# A nanobody against a Weeksellaceae pyrophosphokinase

An aspartate in a loop, just ahead of a helix, put a negative charge beside the isoleucine, valine and methionine side chains of this site. The target was 2-amino-4-hydroxy-6-hydroxymethyldihydropteridine pyrophosphokinase from Weeksellaceae, and the binder was a nanobody.

Target sequence: MSKATLILGSNLGDKIININVAISHIKINIGLILKKTIIHKTIPEGFISTNNFVNLGLIVETHLSPFSLLKEVKHIEEKMGRVYDYESEDRYQDRIIDIDIVYFNNLNFKSNLLIVPHQMHVKSRKFSTKILYELQ

Starting nanobody: EVQLVESGGGLVQAGGSLRLSCAASGFRSRRYVAYWYRQAPGKEREWVAAIFYTNEPVYADSVKGRFTISRDNSKNTVYLQMNSLKPEDTAVYYCNVVARIRGGKEKSYWGQGTQVTVSS

Folding the sequences together gives this model.
């Protein structure tokens, strides 16, 4: 069994329901929720969007490998309708759901597809520091 | 201007079925999420079902296997098929549609609600 740290976000639609639906998919397809933070409201970073995010952190116990976990995370995002709109004149990328893998056990790994620890959440994003501290 | 009108509520005996409709006018995008909620007298509003951009349906545990959410984009209508109804399903049912608008913002629209009453 492995432990993974995930950060979930939503800035479109009913953000609380979106987060809860994502948690339900995680329980079914990924594994047991060991720890969950409170909901955090955050200002978007690295976006040209004005929609605020709702964020939540999880520690999950899973039998999945790091790449299998990434695959399942991407599958959940796709089921919930995460699609880039390349035909839009709007330059924003709002997300019904976003699930980032921050840690996987004590693994330090970099590839084109997966980087753990997640660099932006660990090093740069203020809201992530609060969430990661709460999960300790 | 977007308007939502719910219909299809009524009185039904336990074990029966109803189909709720939420007809939208004034928008033509397939890029919206639809939610159904219900509220019984004296209780908090409860989420029932959602249908996401890719037509993936999701349900609250209390209605799984009995209710089906769907949509028909040619009619701009979202449906909630309710089968095997129980007295505890008695509530006013509300449709909520959230669509992307220009400038990267969302716009949320609510219907007025339709009463569902399930008698034993």
């Amino acid at each position: 069994m492995s432990k993974a740290t995930l950060i979930l976000g939503s800035n479109l639609g009913d953000k609380i329901i979106n987060i809860n639906v994502a948690i339900s998919h995680i329980k079914i397809n990924i594994g047991l929720i060991l720890k969950k933070t409170i909901i955090h409201k955050t200002i978007p970073e690295g976006f040209i969007s004005t929609n605020n995010f709702v964020n939540l952190g999880l520690i999950v116990e899973t039998h999945l490998s790091p790449f299998s976990l990434l695959k399942e995370v991407k599958h959940i995002e796709e089921k919930m309708g995460r699609v880039y709109d390349y035909e839009s004149e709007d330059r924003y990328q709002d997300r019904i759901i976003d699930i980032d893998i921050v840690y996987f056990n004590n693994l330090n790994f970099k590839s084109n597809l997966l980087i753990v620890p997640h660099q932006m959440h660990v090093k740069s994003r203020k809201f992530s520091t609060k969430i990661l501290y709460e999960l300790q | 201007e977007v308007q939502l009108v719910e219909s299809g509520g009524g009185l039904v005996q336990a074990g029966g079925s109803l189909r709720l409709s939420c007809a939208a006018s004034g928008f033509r995008s397939r890029r919206y999420v639809a939610y159904w909620y219900r509220q019984a007298p004296g209780k908090e509003r409860e989420w029932v079902a959602a249908i996401f951009y890719t037509n993936e349906p999701v349900y609250a545990d209390s209605v799984k296997g009995r209710f089906t959410i769907s949509r028909d984009n040619s009619k701009n209508t979202v449906y909630l098929q309710m089968n095997s109804l129980k007295p505890e399903d008695t509530a006013v049912y509300y449709c909520n549609v959230v669509a992307r608008i220009r400038g990267g913002k969302e716009k949320s629209y609510w219907g007025q609600g339709t009463q569902v009453t399930v008698s034993s």

All structures and outcomes were computed, not measured, with each change judged from its predicted interface. Every step mutated the template, meaning the best nanobody so far. Numbering runs sequentially along each chain and follows no antibody scheme.

## 1. Y53R

In the nanobody's CDR2, Y53 rested against the target's G81. With arginine there, predicted affinity was about the same. R53 kept that contact and hydrogen-bonded to the G81 backbone, but the pose shifted, breaking salt bridges from the binder's R31 and R100 to the target's D85 and D90. Gains and losses may have cancelled, and the template stayed.

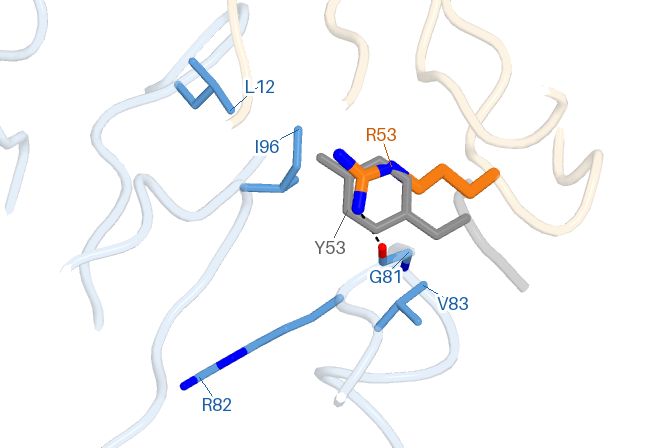
Y53R near target G81, R82 and V83, with the old side chain gray, the new one orange and target residues blue. The close-ups each come from a single predicted structure, whose polar contacts are dashed; a bond that most other predictions lack is treated as absent in the text.

## 2. F52W

Next door, F52 lay against the target's M80 and I96. Tryptophan lowered predicted affinity, and the nanobody could no longer be placed reliably. The larger indole may not have fitted this hydrophobic patch.

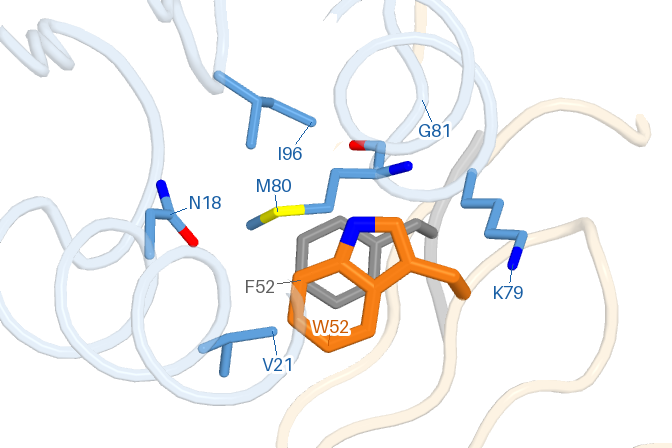
F52W with target V21, M80 and I96.

## 3. Y35H

Y35, in CDR1, leaned on the target's D14 and hydrogen-bonded to its backbone and to N18. Computed binding went down with histidine, leaving the pose uncertain. Histidine can form hydrogen bonds, but it was probably too short to reach the tyrosine's partners.

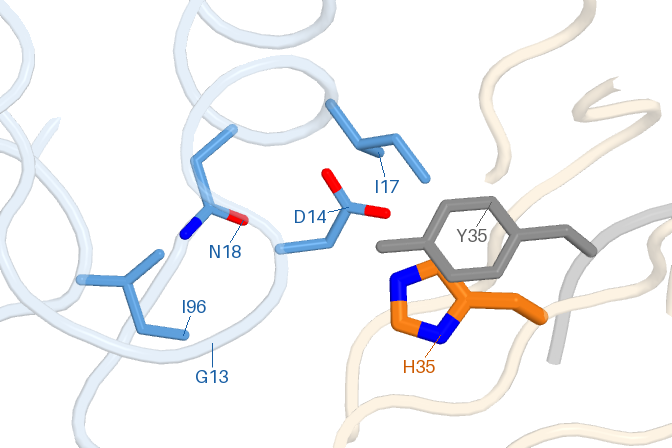
Y35H beside target G13, D14 and N18.

## 4. G103H

G103, in CDR3, had no consistent contact with the target. Predicted affinity held level when it became histidine. The new residue hydrogen-bonded to the target's S88 through its own backbone, which apparently added little, and the mutation was not kept.

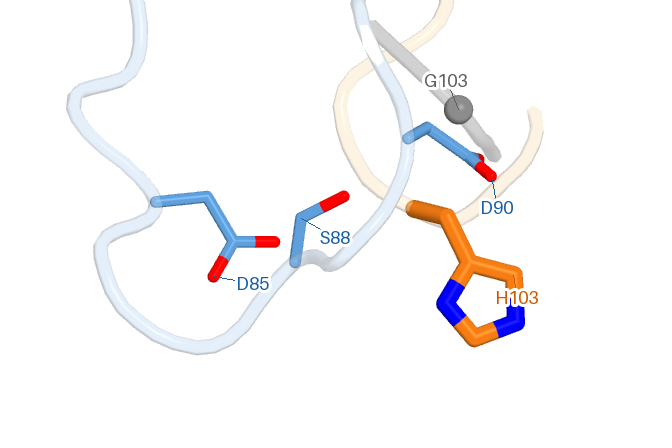
G103H near target D85, S88 and D90, with the old binder laid onto the new pose.

## 5. F52R+E56Y

These CDR2 mutations replaced the ring against the target's M80 and I96 and the glutamate alongside its K79. Predicted affinity fell, and no dependable pose emerged. Putting a charge on the hydrophobic patch was a plausible cause, although E56Y could have contributed.

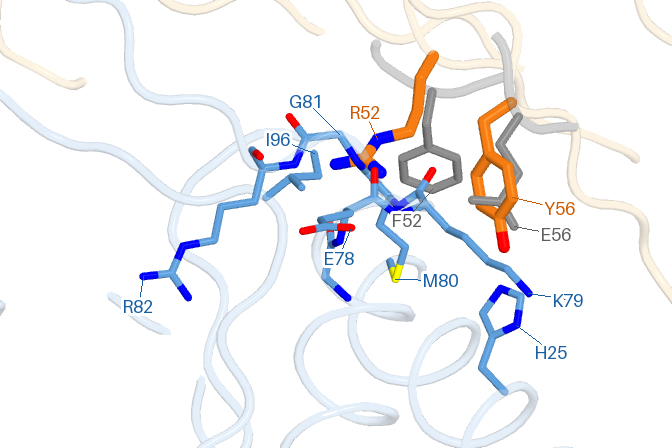
F52R+E56Y near target H25, K79, M80 and I96, with the variant laid onto the earlier design's pose.

## 6. Y35H+E106Q

Y35 bonded to the target's D14 and N18, while E106, in CDR3, touched its L12. The double mutant had lower predicted affinity and no well-defined placement. Since Y35H had done the same alone, this said little about the glutamine.

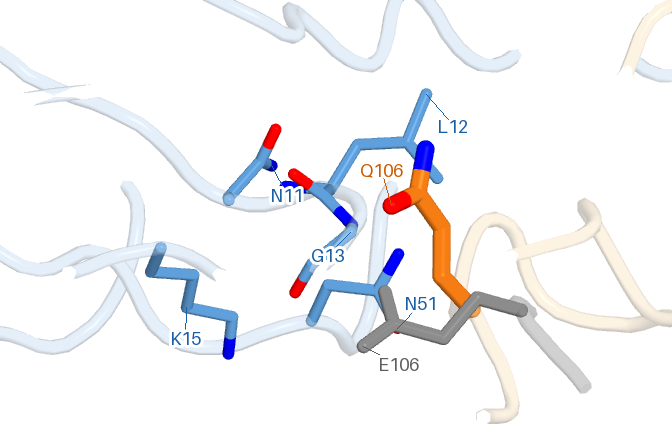
E106Q near target L12, G13 and K15, with the variant laid onto the earlier design's pose.

## 7. Y35S

Serine replaced the tyrosine that lay against the target's D14 and reached N18. Computed binding went down, and the pose was again unresolved. A hydroxyl alone was evidently not enough, presumably because serine holds it close to the backbone and has no ring to fill the space.

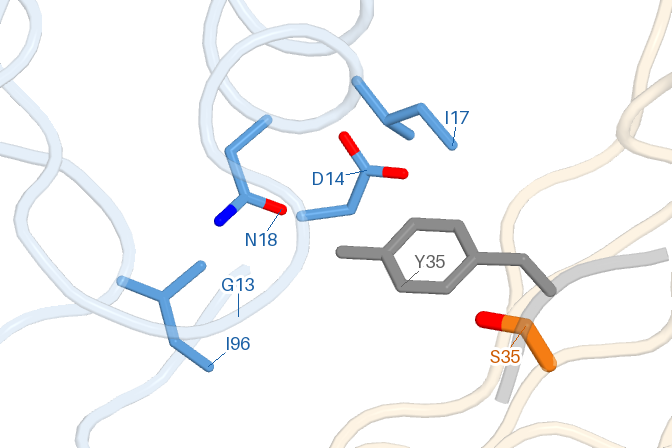
Y35S with target D14, I17 and N18.

## 8. Y35F+G104E

Phenylalanine removed the hydroxyl from Y35, the partner of the target's D14 and N18, and glutamate replaced G104, a CDR3 residue that grazed the target's D90 and D94. Predicted affinity fell, with no trustworthy pose. Losing the tyrosine's hydrogen bonds could explain this, but so could bringing an acid near those aspartates.

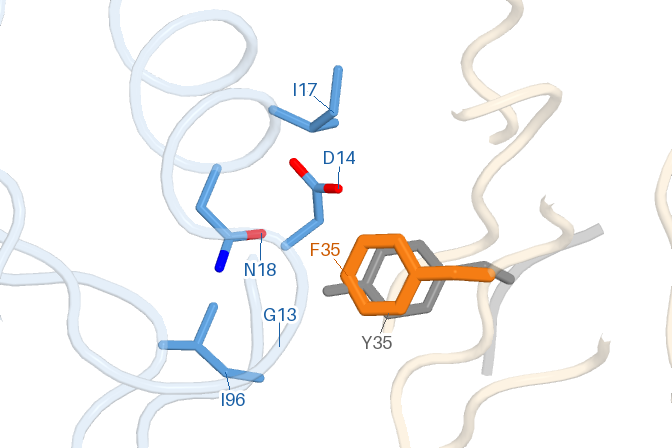
Y35F beside target D14 and N18.

## 9. R100K+R102Y

In CDR3, R100 and R102 formed salt bridges with the target's D90 and E89, respectively. Replacing both left predicted affinity essentially unchanged. K100 only brushed the target's D85, and Y102 found no lasting partner. The bridges seemed dispensable, as solvent-exposed ion pairs often are. The template was retained.

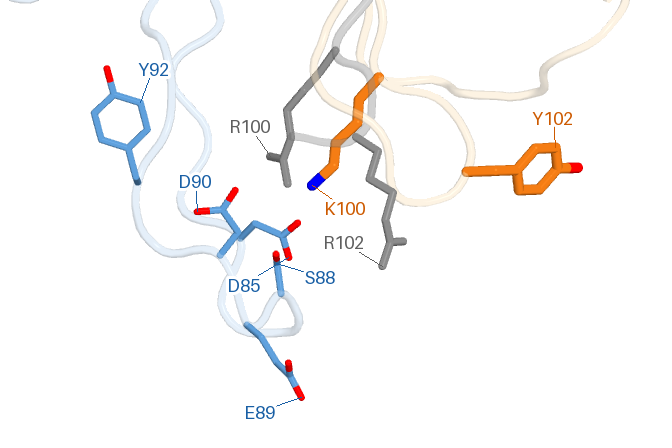
R100K+R102Y near target D85, E89 and D90.

## 10. Y35N+R100Y

This step changed Y35, bonded to the target's D14 and N18, along with R100, paired with its D90. Predicted affinity was lower, and the binder's position became uncertain. The previous step had tolerated losing the D90 bridge, so the short asparagine was the likelier cause, though neither mutation was tested alone.

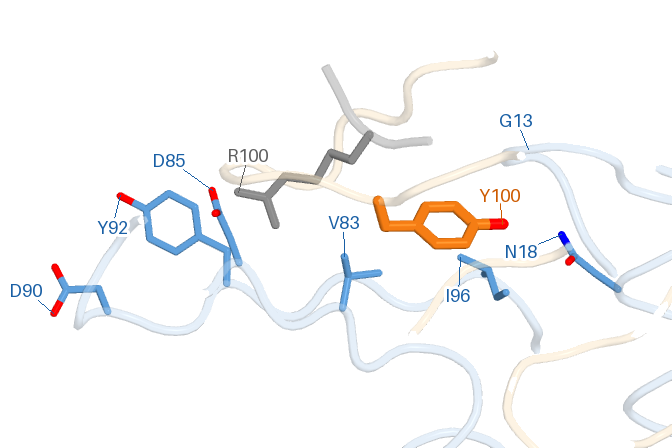
R100Y near target V83, D85 and D90.

## 11. Y53V+T54G

Back in CDR2, Y53 touched the target's G81, and T54 hydrogen-bonded to the backbone of its K79. Predicted affinity rose, and this pair became part of the template.

V53 still touched G81, while G54 bonded to K79 backbone to backbone. The pose shifted, bringing the binder's E56 against the target's H25 and breaking the bridge from the binder's R31 to D85. Smaller residues may have let the loop settle more snugly against the end of the helix, but the credit could not be divided between them.

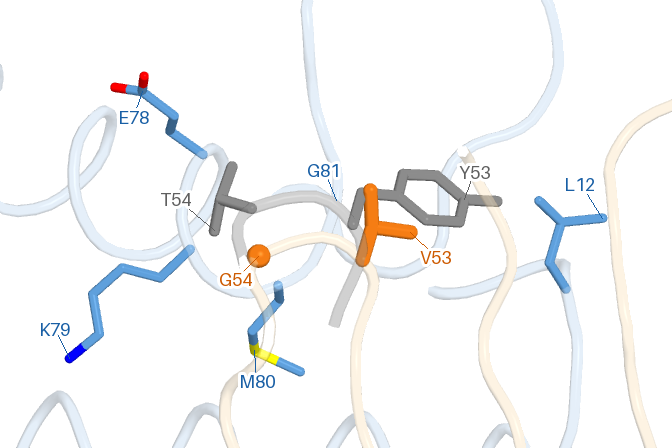
Y53V+T54G beside target K79, M80 and G81.

## 12. V58L

V58, further along CDR2, sat against the target's helical V21. With leucine, computed binding went down. L58 still met V21, but the nanobody moved. Its V53 gained a backbone hydrogen bond to K79 and its V98 traded G13 for I96, while its F52 came off I96 and its E56 off H25. The longer side chain may have crowded the helix, and valine stayed.

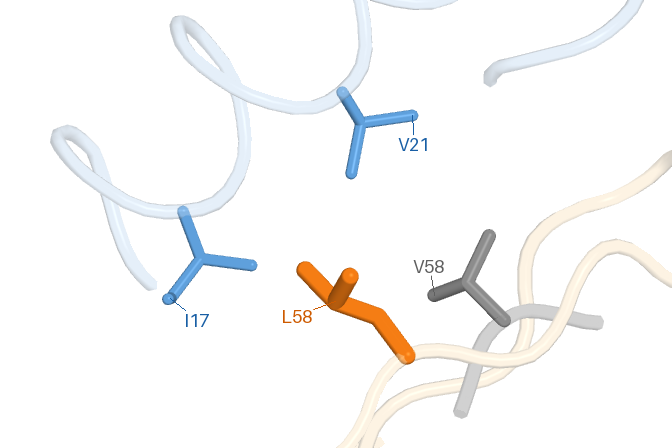
V58L with target I17 and V21.

## 13. Y35L+G104D

In this template, Y35 lay against the target's G13 and D14, still bonding to the D14 backbone and N18, and G104 skimmed the target's Q93 and D94. Predicted affinity fell sharply, and no reliable pose remained. Leucine cannot supply the tyrosine's hydrogen bonds, and the new aspartate may also have been repelled by D94.

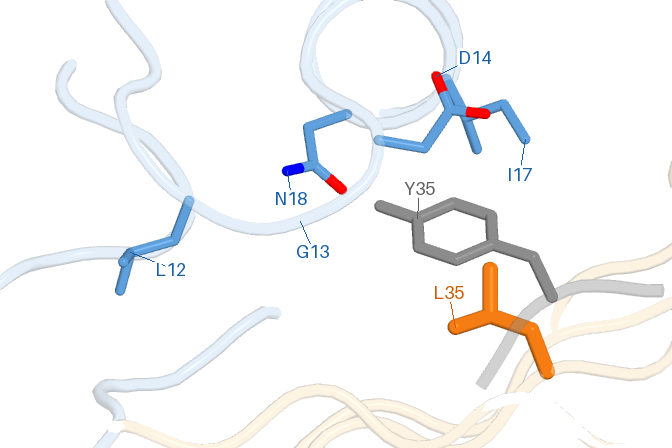
Y35L near target G13, D14 and N18.

## 14. E106Q

E106 now touched the target's L12 and hydrogen-bonded to the backbone of its G13. With glutamine, predicted affinity was far higher, and this variant became the template.

In a shifted pose, Q106 nestled against the target's L12, V83 and I96 and hydrogen-bonded to the G81 backbone. A neutral amide is easier to bury among hydrophobic side chains than a carboxylate, and it can donate a hydrogen bond, which probably explained the gain. In step 6, Y35H may have masked any benefit, although that template also differed in CDR2.

Elsewhere, the binder's V53 gained contact with M80 and a backbone bond to K79, and its V98 moved from G13 to I96. Its F52 left I96, and its E56 no longer lay against H25. Most of these changes had also accompanied the fall in step 12, which pointed to the glutamine's own contacts as the difference.

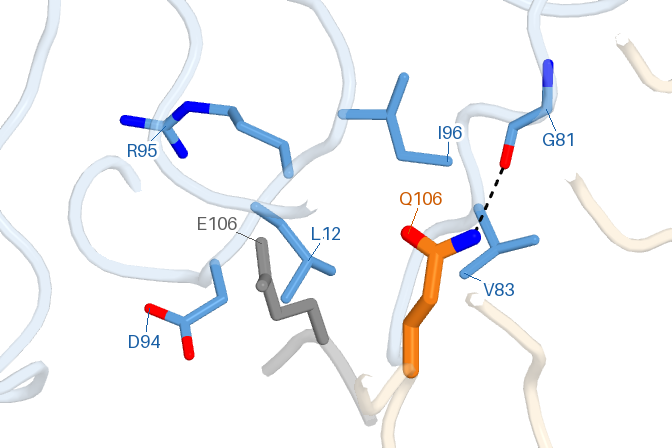
E106Q among target L12, G81, V83 and I96, with the old binder laid onto the new pose.

## 15. R100K+K107S

In CDR3, R100 now rested on the target's V83, and K107 lightly touched its L12. Computed binding hardly moved, so neither mutation was adopted. K100 and S107 kept the same contacts. Lysine's aliphatic stem could presumably stand in for arginine's, and position 107 seemed peripheral.

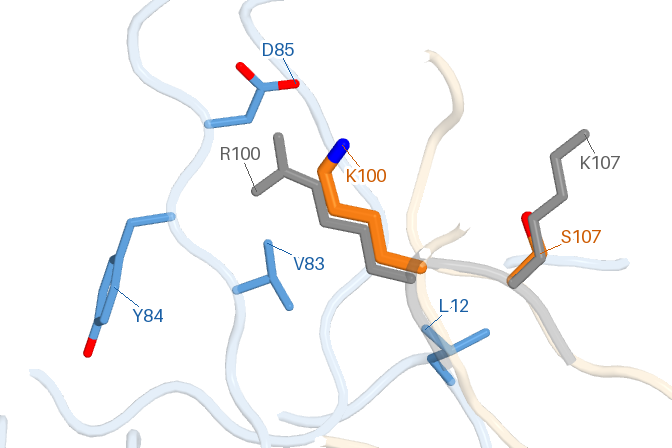
R100K+K107S near target L12 and V83.

## 16. R31L

R31, in CDR1, was by now hydrogen-bonded to the backbone of the target's E78. Predicted affinity fell with leucine. L31 made no persistent contact, and the binder's Q106 lost touch with the target's V83 and I96. The arginine may have steadied the orientation that seated the glutamine, so it stayed.

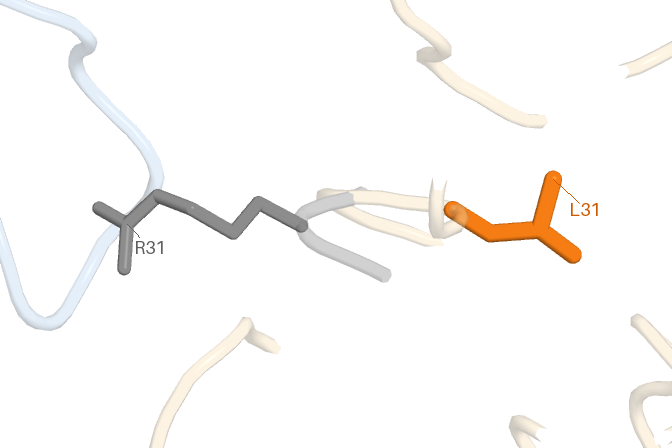
R31L, with the old binder laid onto the new pose and no target residue close enough to be drawn.

## What the predictions favored

The best design came from step 14 and carried Y53V+T54G+E106Q. Its interface was confidently modelled, and its predicted affinity was far higher than that of the starting nanobody.

Final nanobody: EVQLVESGGGLVQAGGSLRLSCAASGFRSRRYVAYWYRQAPGKEREWVAAIFVGNEPVYADSVKGRFTISRDNSKNTVYLQMNSLKPEDTAVYYCNVVARIRGGKQKSYWGQGTQVTVSS

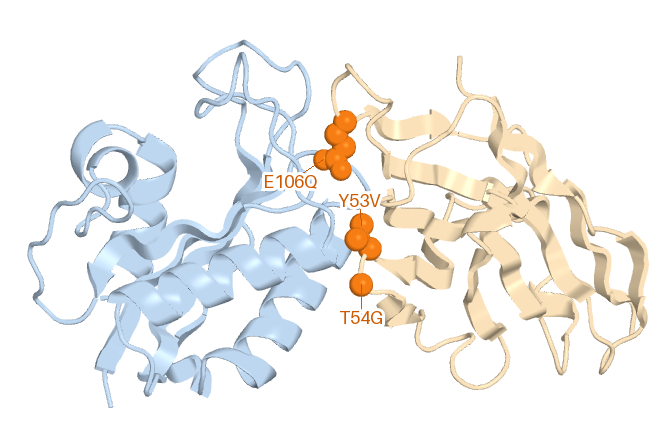
The whole final complex, with the target pale blue, the binder pale orange and side chains that differ from the start as orange spheres.

The predictions favored tyrosine at binder position 35, reaching the target's D14 backbone and N18. Every variant without it had lower computed binding, although only histidine and serine were tested alone. They also favored neutral glutamine at 106, against the target's L12, V83 and I96, and the compact V53 and G54 pair beside the target's K79 to G81.

Around these, the binder's F52 and V58 suited the surface at the target's V21 and M80, and its R31 supplied a hydrogen bond to the E78 backbone. The binder's V33, Y37 and W47 met the target's I96, D14 and I17, respectively, but were never varied.

The changes to avoid were replacing Y35, enlarging F52 or V58, putting leucine at 31 and returning the charge to 106. Salt bridges to the target's E89 and D90 offered little predicted benefit. This site was best served by closely fitting side chains and hydrogen bonds to its exposed backbone.